Student: The target is an acyl dehydratase from Alphaproteobacteria: MITFDDFRPGHIFGTAPVTLDDALFGKWTALFPDDAACAPDMPEGMIAVLVMNAYMELIAPRPPGNVHAGQTFALERLPKLGETVNTTITCTGKELRKGRRWLTLETRSHDDADNFLFSGEMRLIWAA

The starting binder is this nanobody: QVQLQESGGGLVQPGGSLRLSCAASGYTTGLLEDNWVRQAPGEGREWVSGILLYNGRTYYADSVKGRFTIARDNVKNTLYLLMDSLKSDDTAVYYCARQVLPKGSKYATDYWGQGTQVTVSS

The predicted pose of the binder on its target:
Amino acid sequence: MITFDDFRPGHIFGTAPVTLDDALFGKWTALFPDDAACAPDMPEGMIAVLVMNAYMELIAPRPPGNVHAGQTFALERLPKLGETVNTTITCTGKELRKGRRWLTLETRSHDDADNFLFSGEMRLIWAA
Amino acid sequence: QVQLQESGGGLVQPGGSLRLSCAASGYTTGLLEDNWVRQAPGEGREWVSGILLYNGRTYYADSVKGRFTIARDNVKNTLYLLMDSLKSDDTAVYYCARQVLPKGSKYATDYWGQGTQVTVSS
Repeated sequence: MITFDDFRPGHIFGTAPVTLDDALFGKWTALFPDDAACAPDMPEGMIAVLVMNAYMELIAPRPPGNVHAGQTFALERLPKLGETVNTTITCTGKELRKGRRWLTLETRSHDDADNFLFSGEMRLIWAA
Repeated sequence: QVQLQESGGGLVQPGGSLRLSCAASGYTTGLLEDNWVRQAPGEGREWVSGILLYNGRTYYADSVKGRFTIARDNVKNTLYLLMDSLKSDDTAVYYCARQVLPKGSKYATDYWGQGTQVTVSS
């Protein structure tokens, strides 16, 4: 169980890959059919899928009751469908503020050739 | 293979200053974070400060903010900790450590030095 005390600013959690295969794209377009027209580019909304996959895989196990309080993205370029996106998570901030356990995680996503694609900032309230 | 060696520890008065150095040798690729960690007698390890090499961002434990400064000389491959306003509870063995996330690896690997003693007279 990862608790608030286990986080430290600067810590690198690791990298999680996602391949943008037909099955994943199909799940997305079942929910958002208009995004089928984005092919062969990954729809911009799928950035959240890649970030959440990395979070769920790398920041585990988690206590129940965590709050995803904020999210920002910075996009340089979108990958193509069929590519693999590698997302790295680093803790960049930790603060006990008015009894709430605030965390900031940075995500950075690169293709297999190590070209930067996009980054994100997750602001969380940690339950334990 | 990464090898880390600390130096610069010693005996100092309260309110004094020291500069610790950590010489790194060996070749590393991937995402790097260099850290200082300390251990007082009979206690667990306490993280002190870190620097992410790719963007130069620095981080500090609350207990040392405003007193300690982490810096890195990339040409010399050397990590520094500048310690000012030292207190008796800063007495510890200070270790440098490097997190390495190699390309293609899921999780980072830690490398540690042997430590250097800092003693602040009470």

Where do they meet?

Tutor: With each chain numbered sequentially, not by an antibody scheme, the site centres on the target's R8 to I12 loop and the strand running on to T15. Binder CDR1 and framework W47 face that loop, CDR2 extends to target E106 and R108, and CDR3 reaches target E57, L58 and D114. All structures and binding effects here are computed, not measured. Each variant is made from and compared with the incumbent, the best design so far.

Student: In CDR1, E33 forms a salt bridge with target R8 and lies against G10 and I12. Tell me if E33Y compromises binding.

Tutor: It doesn't; predicted binding strengthens greatly, and this becomes the incumbent. Y33 hydrogen-bonds to the backbone of target P9 and covers G10, H11 and I12, while binder A108 gains contact with I12. A broad ring with a polar tip probably suits this loop better than a charge.

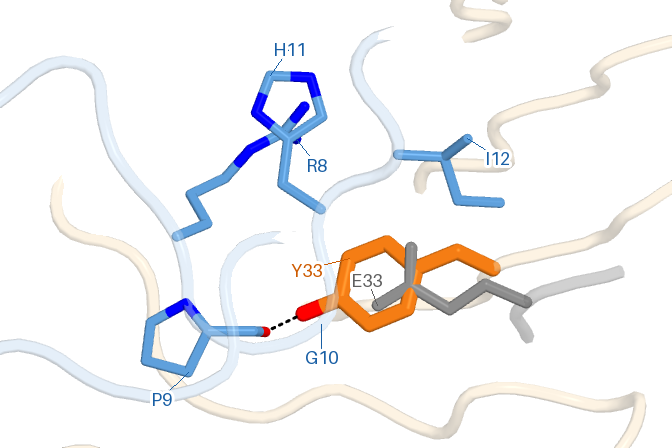
E33Y beside target R8 to I12, with the old side chain gray, the new one orange and target residues blue. These views use one predicted model apiece and draw its polar contacts as dashes; the discussion ignores those that don't recur across predictions.

Student: Q99 in CDR3 nestles against target H11 and I12, hydrogen-bonding to H11 and the I12 backbone. Does Q99Y bind less or more avidly than the incumbent?

Tutor: Far less avidly, by prediction. No reliable pose emerges; perhaps the ring is too bulky to fit where the amide bonds.

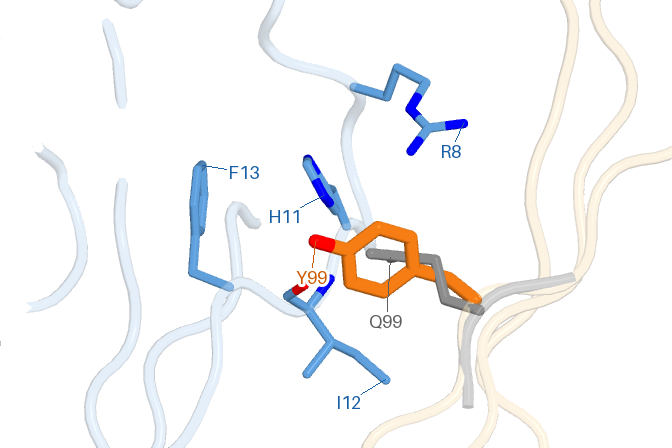
Q99Y laid onto the incumbent's pose, near target R8, H11, I12 and F13.

Student: S105 in CDR3 only grazes target T15. So if I introduce S105V, does binding go down?

Tutor: No, predicted binding goes up, and S105V is kept. Valine also just brushes T15, so the contacts don't explain the gain.

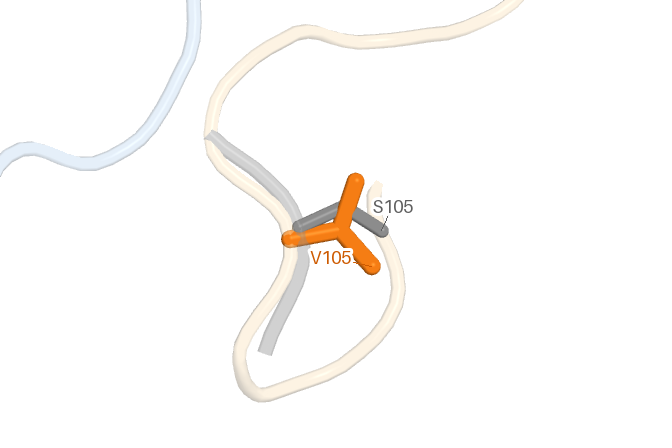
S105V, with no target residue close enough to draw.

Student: N35 in CDR1 now makes only glancing contact with target R8. Assess whether N35G damages binding.

Tutor: It does; modelled binding suffers badly. G35 has no lasting target contact. Binder L32 and L52 pick up target I12 and T90 respectively, but binder Y33 loses its hydrogen bond and L101 leaves target I12. Flexible glycine may unsettle the structure supporting them.

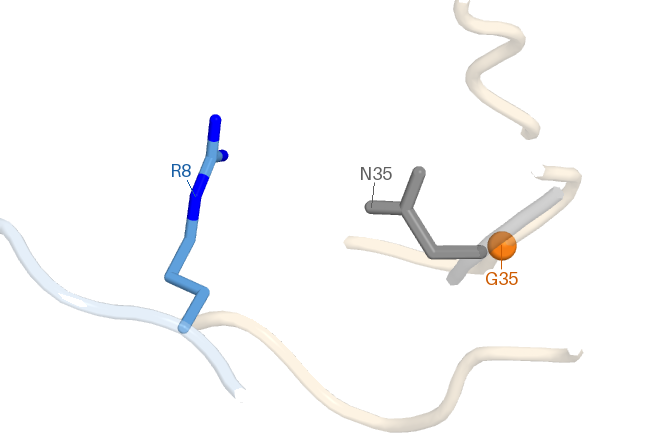
N35G near target R8.

Student: Back to binder Q99, with its hydrogen bonds to target H11 and I12. Tell me if Q99L compromises binding.

Tutor: Yes, predicted binding is severely compromised, with no dependable pose. Leucine is similar in size but its side chain cannot hydrogen-bond, which suggests that polarity matters here.

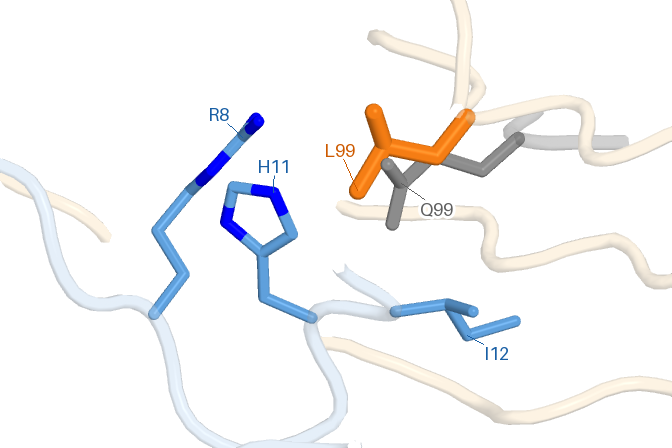
Q99L near target R8, H11 and I12.

Student: Methionine is unbranched and flexible. Facing the same target residues, does Q99M bind less or more avidly?

Tutor: Much less avidly in the model. M99 still rests on target H11 and I12, but the hydrogen bonds vanish, and binder A108 loses I12. The missing amide is the likely common factor for tyrosine, leucine and methionine.

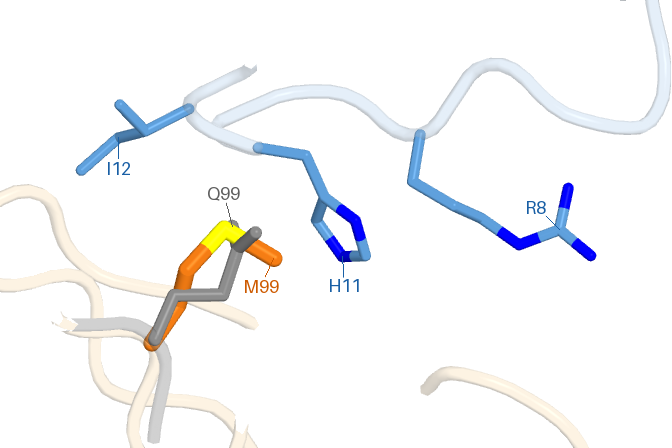
Q99M near target R8, H11 and I12.

Student: L101 in CDR3 sits against target I12 and G14. If I introduce L101Y, does binding go down?

Tutor: Yes, it is predicted to drop sharply, and the binder cannot be placed with confidence. The space against the strand may be too tight for tyrosine.

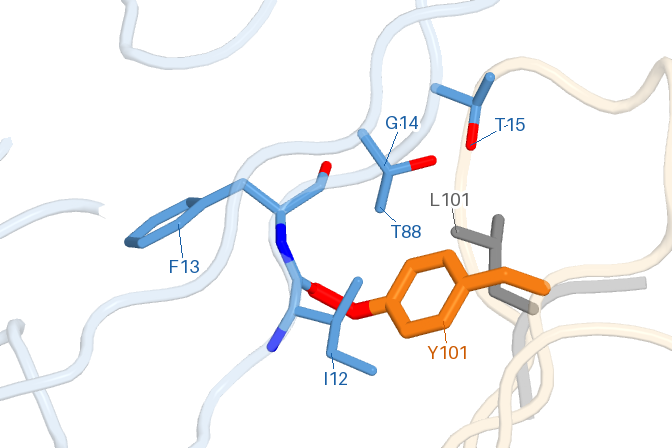
L101Y beside target I12 to T15 and T88.

Student: Binder Y33 covers the target's P9 loop. In CDR3, K106 pairs backbones with target T15, forms a salt bridge with E57 and touches L58, as does binder Y107. Assess whether Y33D/K106R/Y107F damages binding.

Tutor: It does; computed binding suffers greatly, and no trustworthy pose remains. Y33D is the most drastic change chemically, but this variant cannot apportion blame.

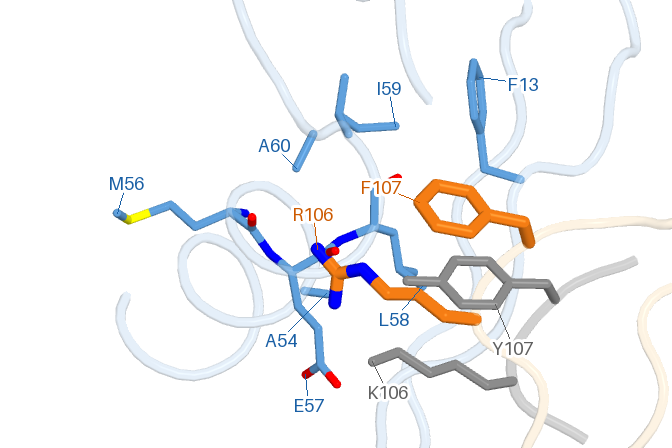
K106R/Y107F from this variant, laid onto the incumbent's pose near target F13, E57 and L58.

Student: Y54 in CDR2 hydrogen-bonds to target E106 and leans on R108. Tell me if Y54N compromises binding.

Tutor: No, predicted binding is about the same, and the incumbent stays. N54 makes no persistent contact, while binder L52 gains target G10. The tyrosine's contacts apparently add little, or their loss is offset.

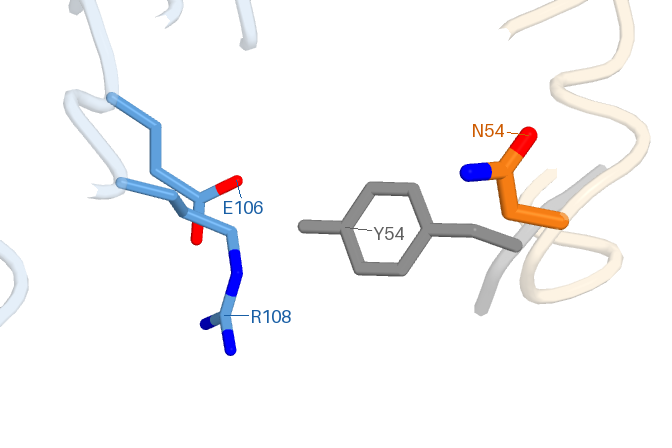
Y54N near target E106 and R108.

Student: Binder N35 only skims target R8. Does N35D bind less or more avidly?

Tutor: Far less avidly, the prediction says, although D35 forms a salt bridge with R8. The contacts don't account for that. Together with glycine, it hints that asparagine has a structural role that neither replacement fills.

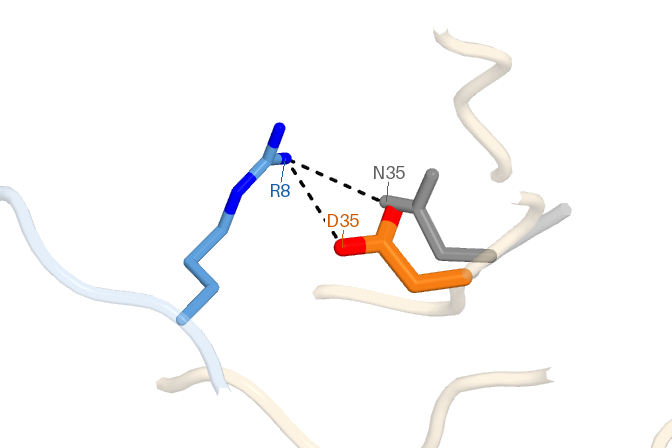
N35D near target R8.

Student: Binder Y33 bonds to the target's P9 backbone and covers G10 to I12. If I introduce Y33D alone, does binding go down?

Tutor: Yes, modelled binding drops steeply, with no reliable pose. Aspartate is probably too short and too charged to replace the ring. This could suffice to explain Y33D/K106R/Y107F, leaving the other two substitutions unjudged.

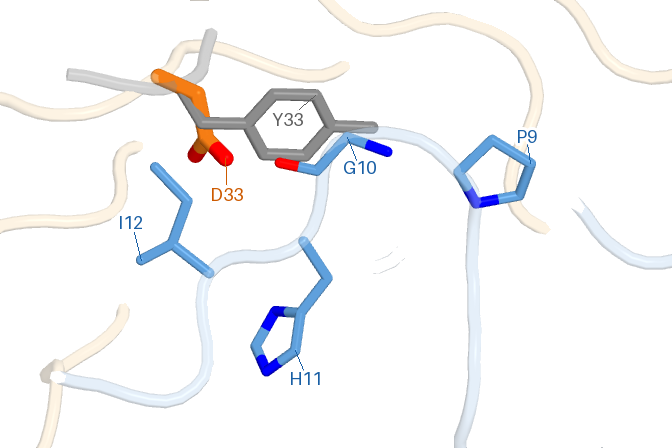
Y33D beside target P9 to I12.

Student: K103 in CDR3 hydrogen-bonds to the backbone of target D112. Assess whether K103V damages binding.

Tutor: It does; predicted binding suffers. V103 keeps no stable contact, presumably because a short, nonpolar side chain cannot engage this acidic loop.

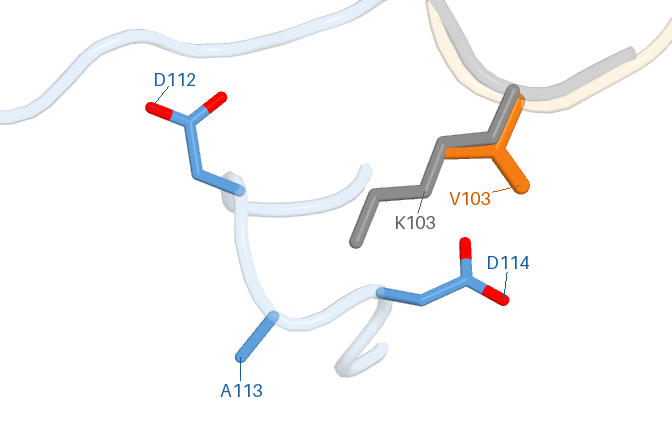
K103V near target D112, A113 and D114.

Student: L32 in CDR1 grazes target I12, Y59 in CDR2 lies on target P9, G10 and T92, and A108 in CDR3 touches target I12. Tell me if L32W/Y59Q/A108P compromises binding.

Tutor: It doesn't; it strengthens predicted binding, and all three join the incumbent. W32 still only grazes I12, Q59 keeps just P9, and P108 stays on I12. Binder L53 replaces L52 against I12, and binder Y54 loses its bond to target E106. Proline might stiffen CDR3, but the contacts offer no clear explanation, and no single substitution can be credited.

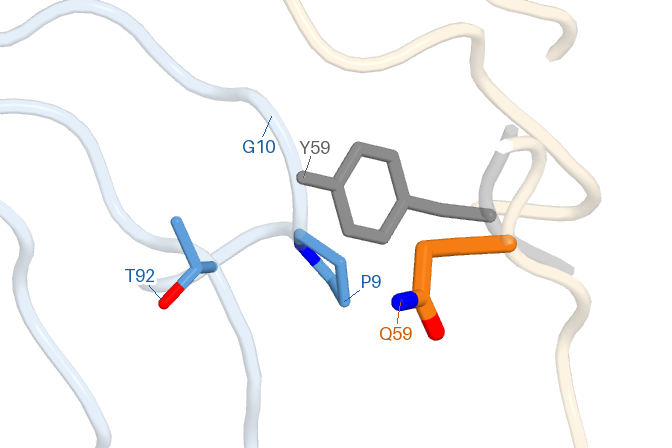
Y59Q from this variant, beside target P9, G10 and T92.

Student: Binder Y33 now lies along target P9 to I12, keeping its hydrogen bond. Does Y33A bind less or more avidly?

Tutor: Much less avidly, as modelled. A33 reaches only target I12. Binder Y54 regains its bond to target E106, but binder L53 leaves I12 and K103 loses a salt bridge with target D114. A methyl group seems too small to cover the loop.

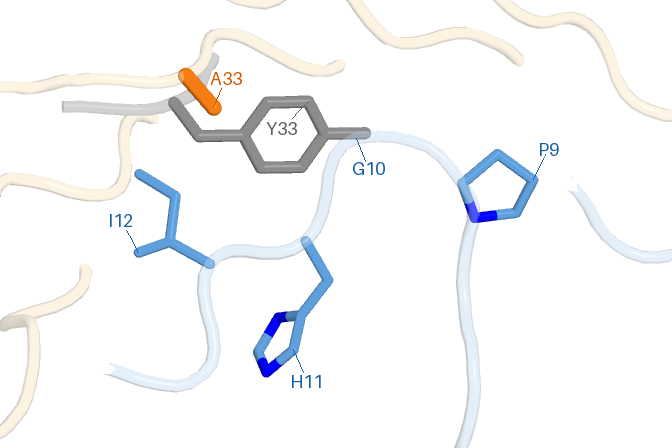
Y33A beside target P9 to I12.

Student: Y107 in CDR3 rests on target L58. If I introduce Y107V, does binding go down?

Tutor: Yes, a large drop is predicted. V107 has no steady hold on the target, and binder K103 stops packing against target D114. Valine is hydrophobic but probably lacks the reach.

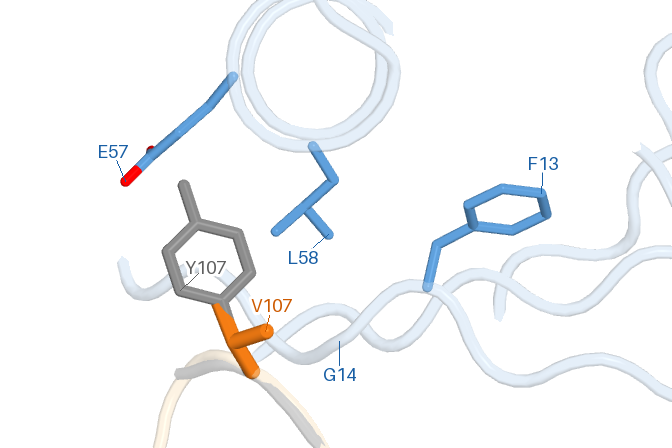
Y107V near target F13, G14, E57 and L58.

Student: Return to binder Y33, spread over target P9 to I12. Assess whether Y33P damages binding.

Tutor: It does; expected binding suffers heavily, and no convincing pose appears. Proline removes both ring and hydroxyl, and may also distort the CDR1 backbone.

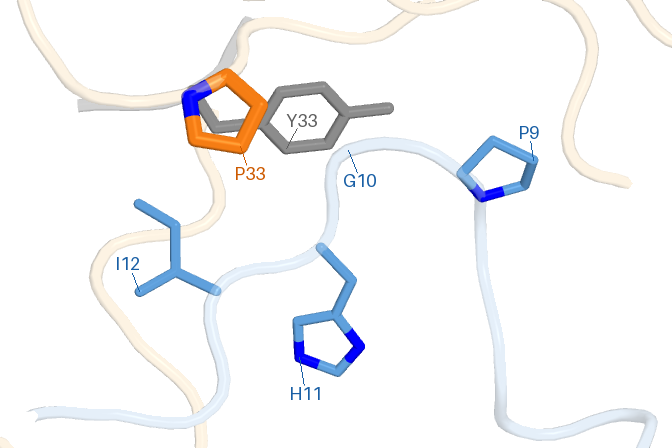
Y33P laid onto the incumbent's pose, beside target P9 to I12.

Student: Besides Y33 on that loop, binder Y54 touches target R108, and binder K103 bonds to the target's D112 backbone and pairs with D114. Tell me if Y33E/Y54F/K103S compromises binding.

Tutor: Yes, predicted binding is badly compromised, and the pose is uncertain. Earlier variants cast suspicion on losing Y33 and K103, though this one cannot separate the effects.

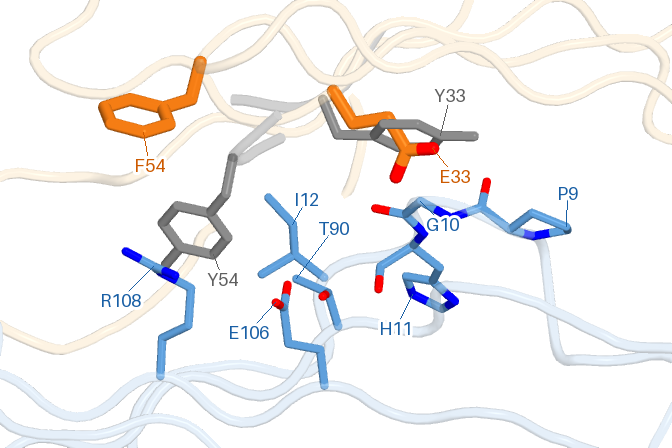
Y33E/Y54F from this variant, laid onto the incumbent's pose near target P9 to I12, E106 and R108.

Student: And a positive charge where binder Y33 meets target P9 to I12? Does Y33K bind less or more avidly?

Tutor: Far less avidly, by prediction, with no settled pose. Lysine lacks the flat ring, like every other alternative here, and nearby target R8 may repel it.

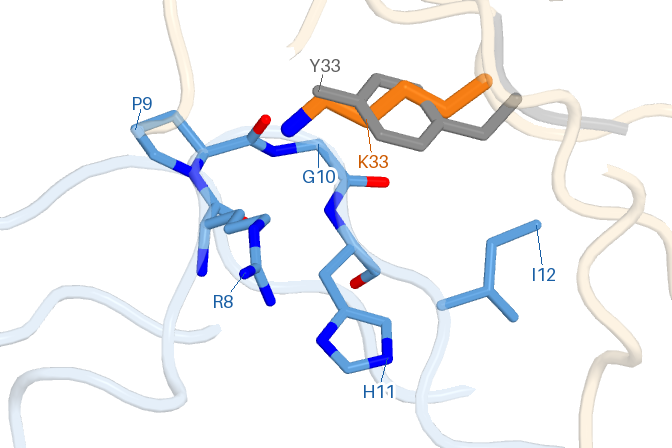
Y33K laid onto the incumbent's pose, beside target R8 to I12.

Student: Which design comes out best overall?

Tutor: The one carrying L32W/E33Y/Y59Q/S105V/A108P, which has a confidently modelled interface and is predicted to bind far better than the start: QVQLQESGGGLVQPGGSLRLSCAASGYTTGLWYDNWVRQAPGEGREWVSGILLYNGRTQYADSVKGRFTIARDNVKNTLYLLMDSLKSDDTAVYYCARQVLPKGVKYPTDYWGQGTQVTVSS

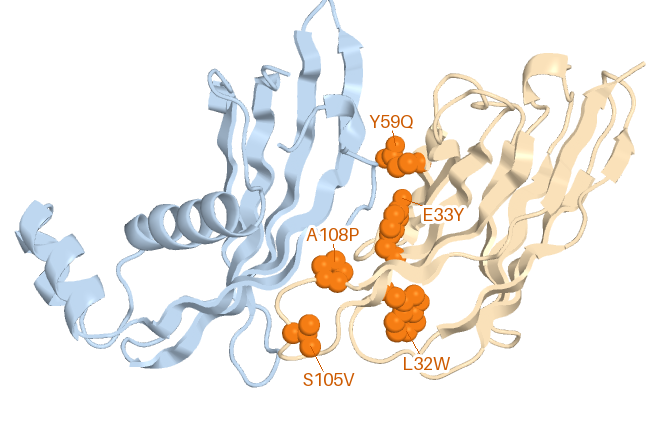
The final complex, with the target pale blue, the binder pale orange and side chains that differ from the start as orange spheres.

Student: So what does this target want from a binder?

Tutor: The predictions favor close cover of its P9 to I12 loop, secured by hydrogen bonds to its backbone. On the binder, that means tyrosine at 33 for its ring and hydroxyl, glutamine at 99 for its amide, and leucine rather than tyrosine at 101. Further out, they favor a large side chain such as tyrosine at 107 to reach target L58, and lysine at 103 for the acidic loop around target D112 and D114.

They also favor binder N35 and V105, despite their scant contact, and W32, Q59 and P108 as a set. Binder W47 and K106 remain at the interface, but neither is tested alone, while position 54 tolerates asparagine.

They argue against charged, small or proline residues at 33, trading the amide at 99 for a more hydrophobic group, glycine or aspartate at 35, and valine at 103 or 107. A salt bridge to target R8 is a poor guide: at both 33 and 35, the best predicted binding comes from a neutral residue.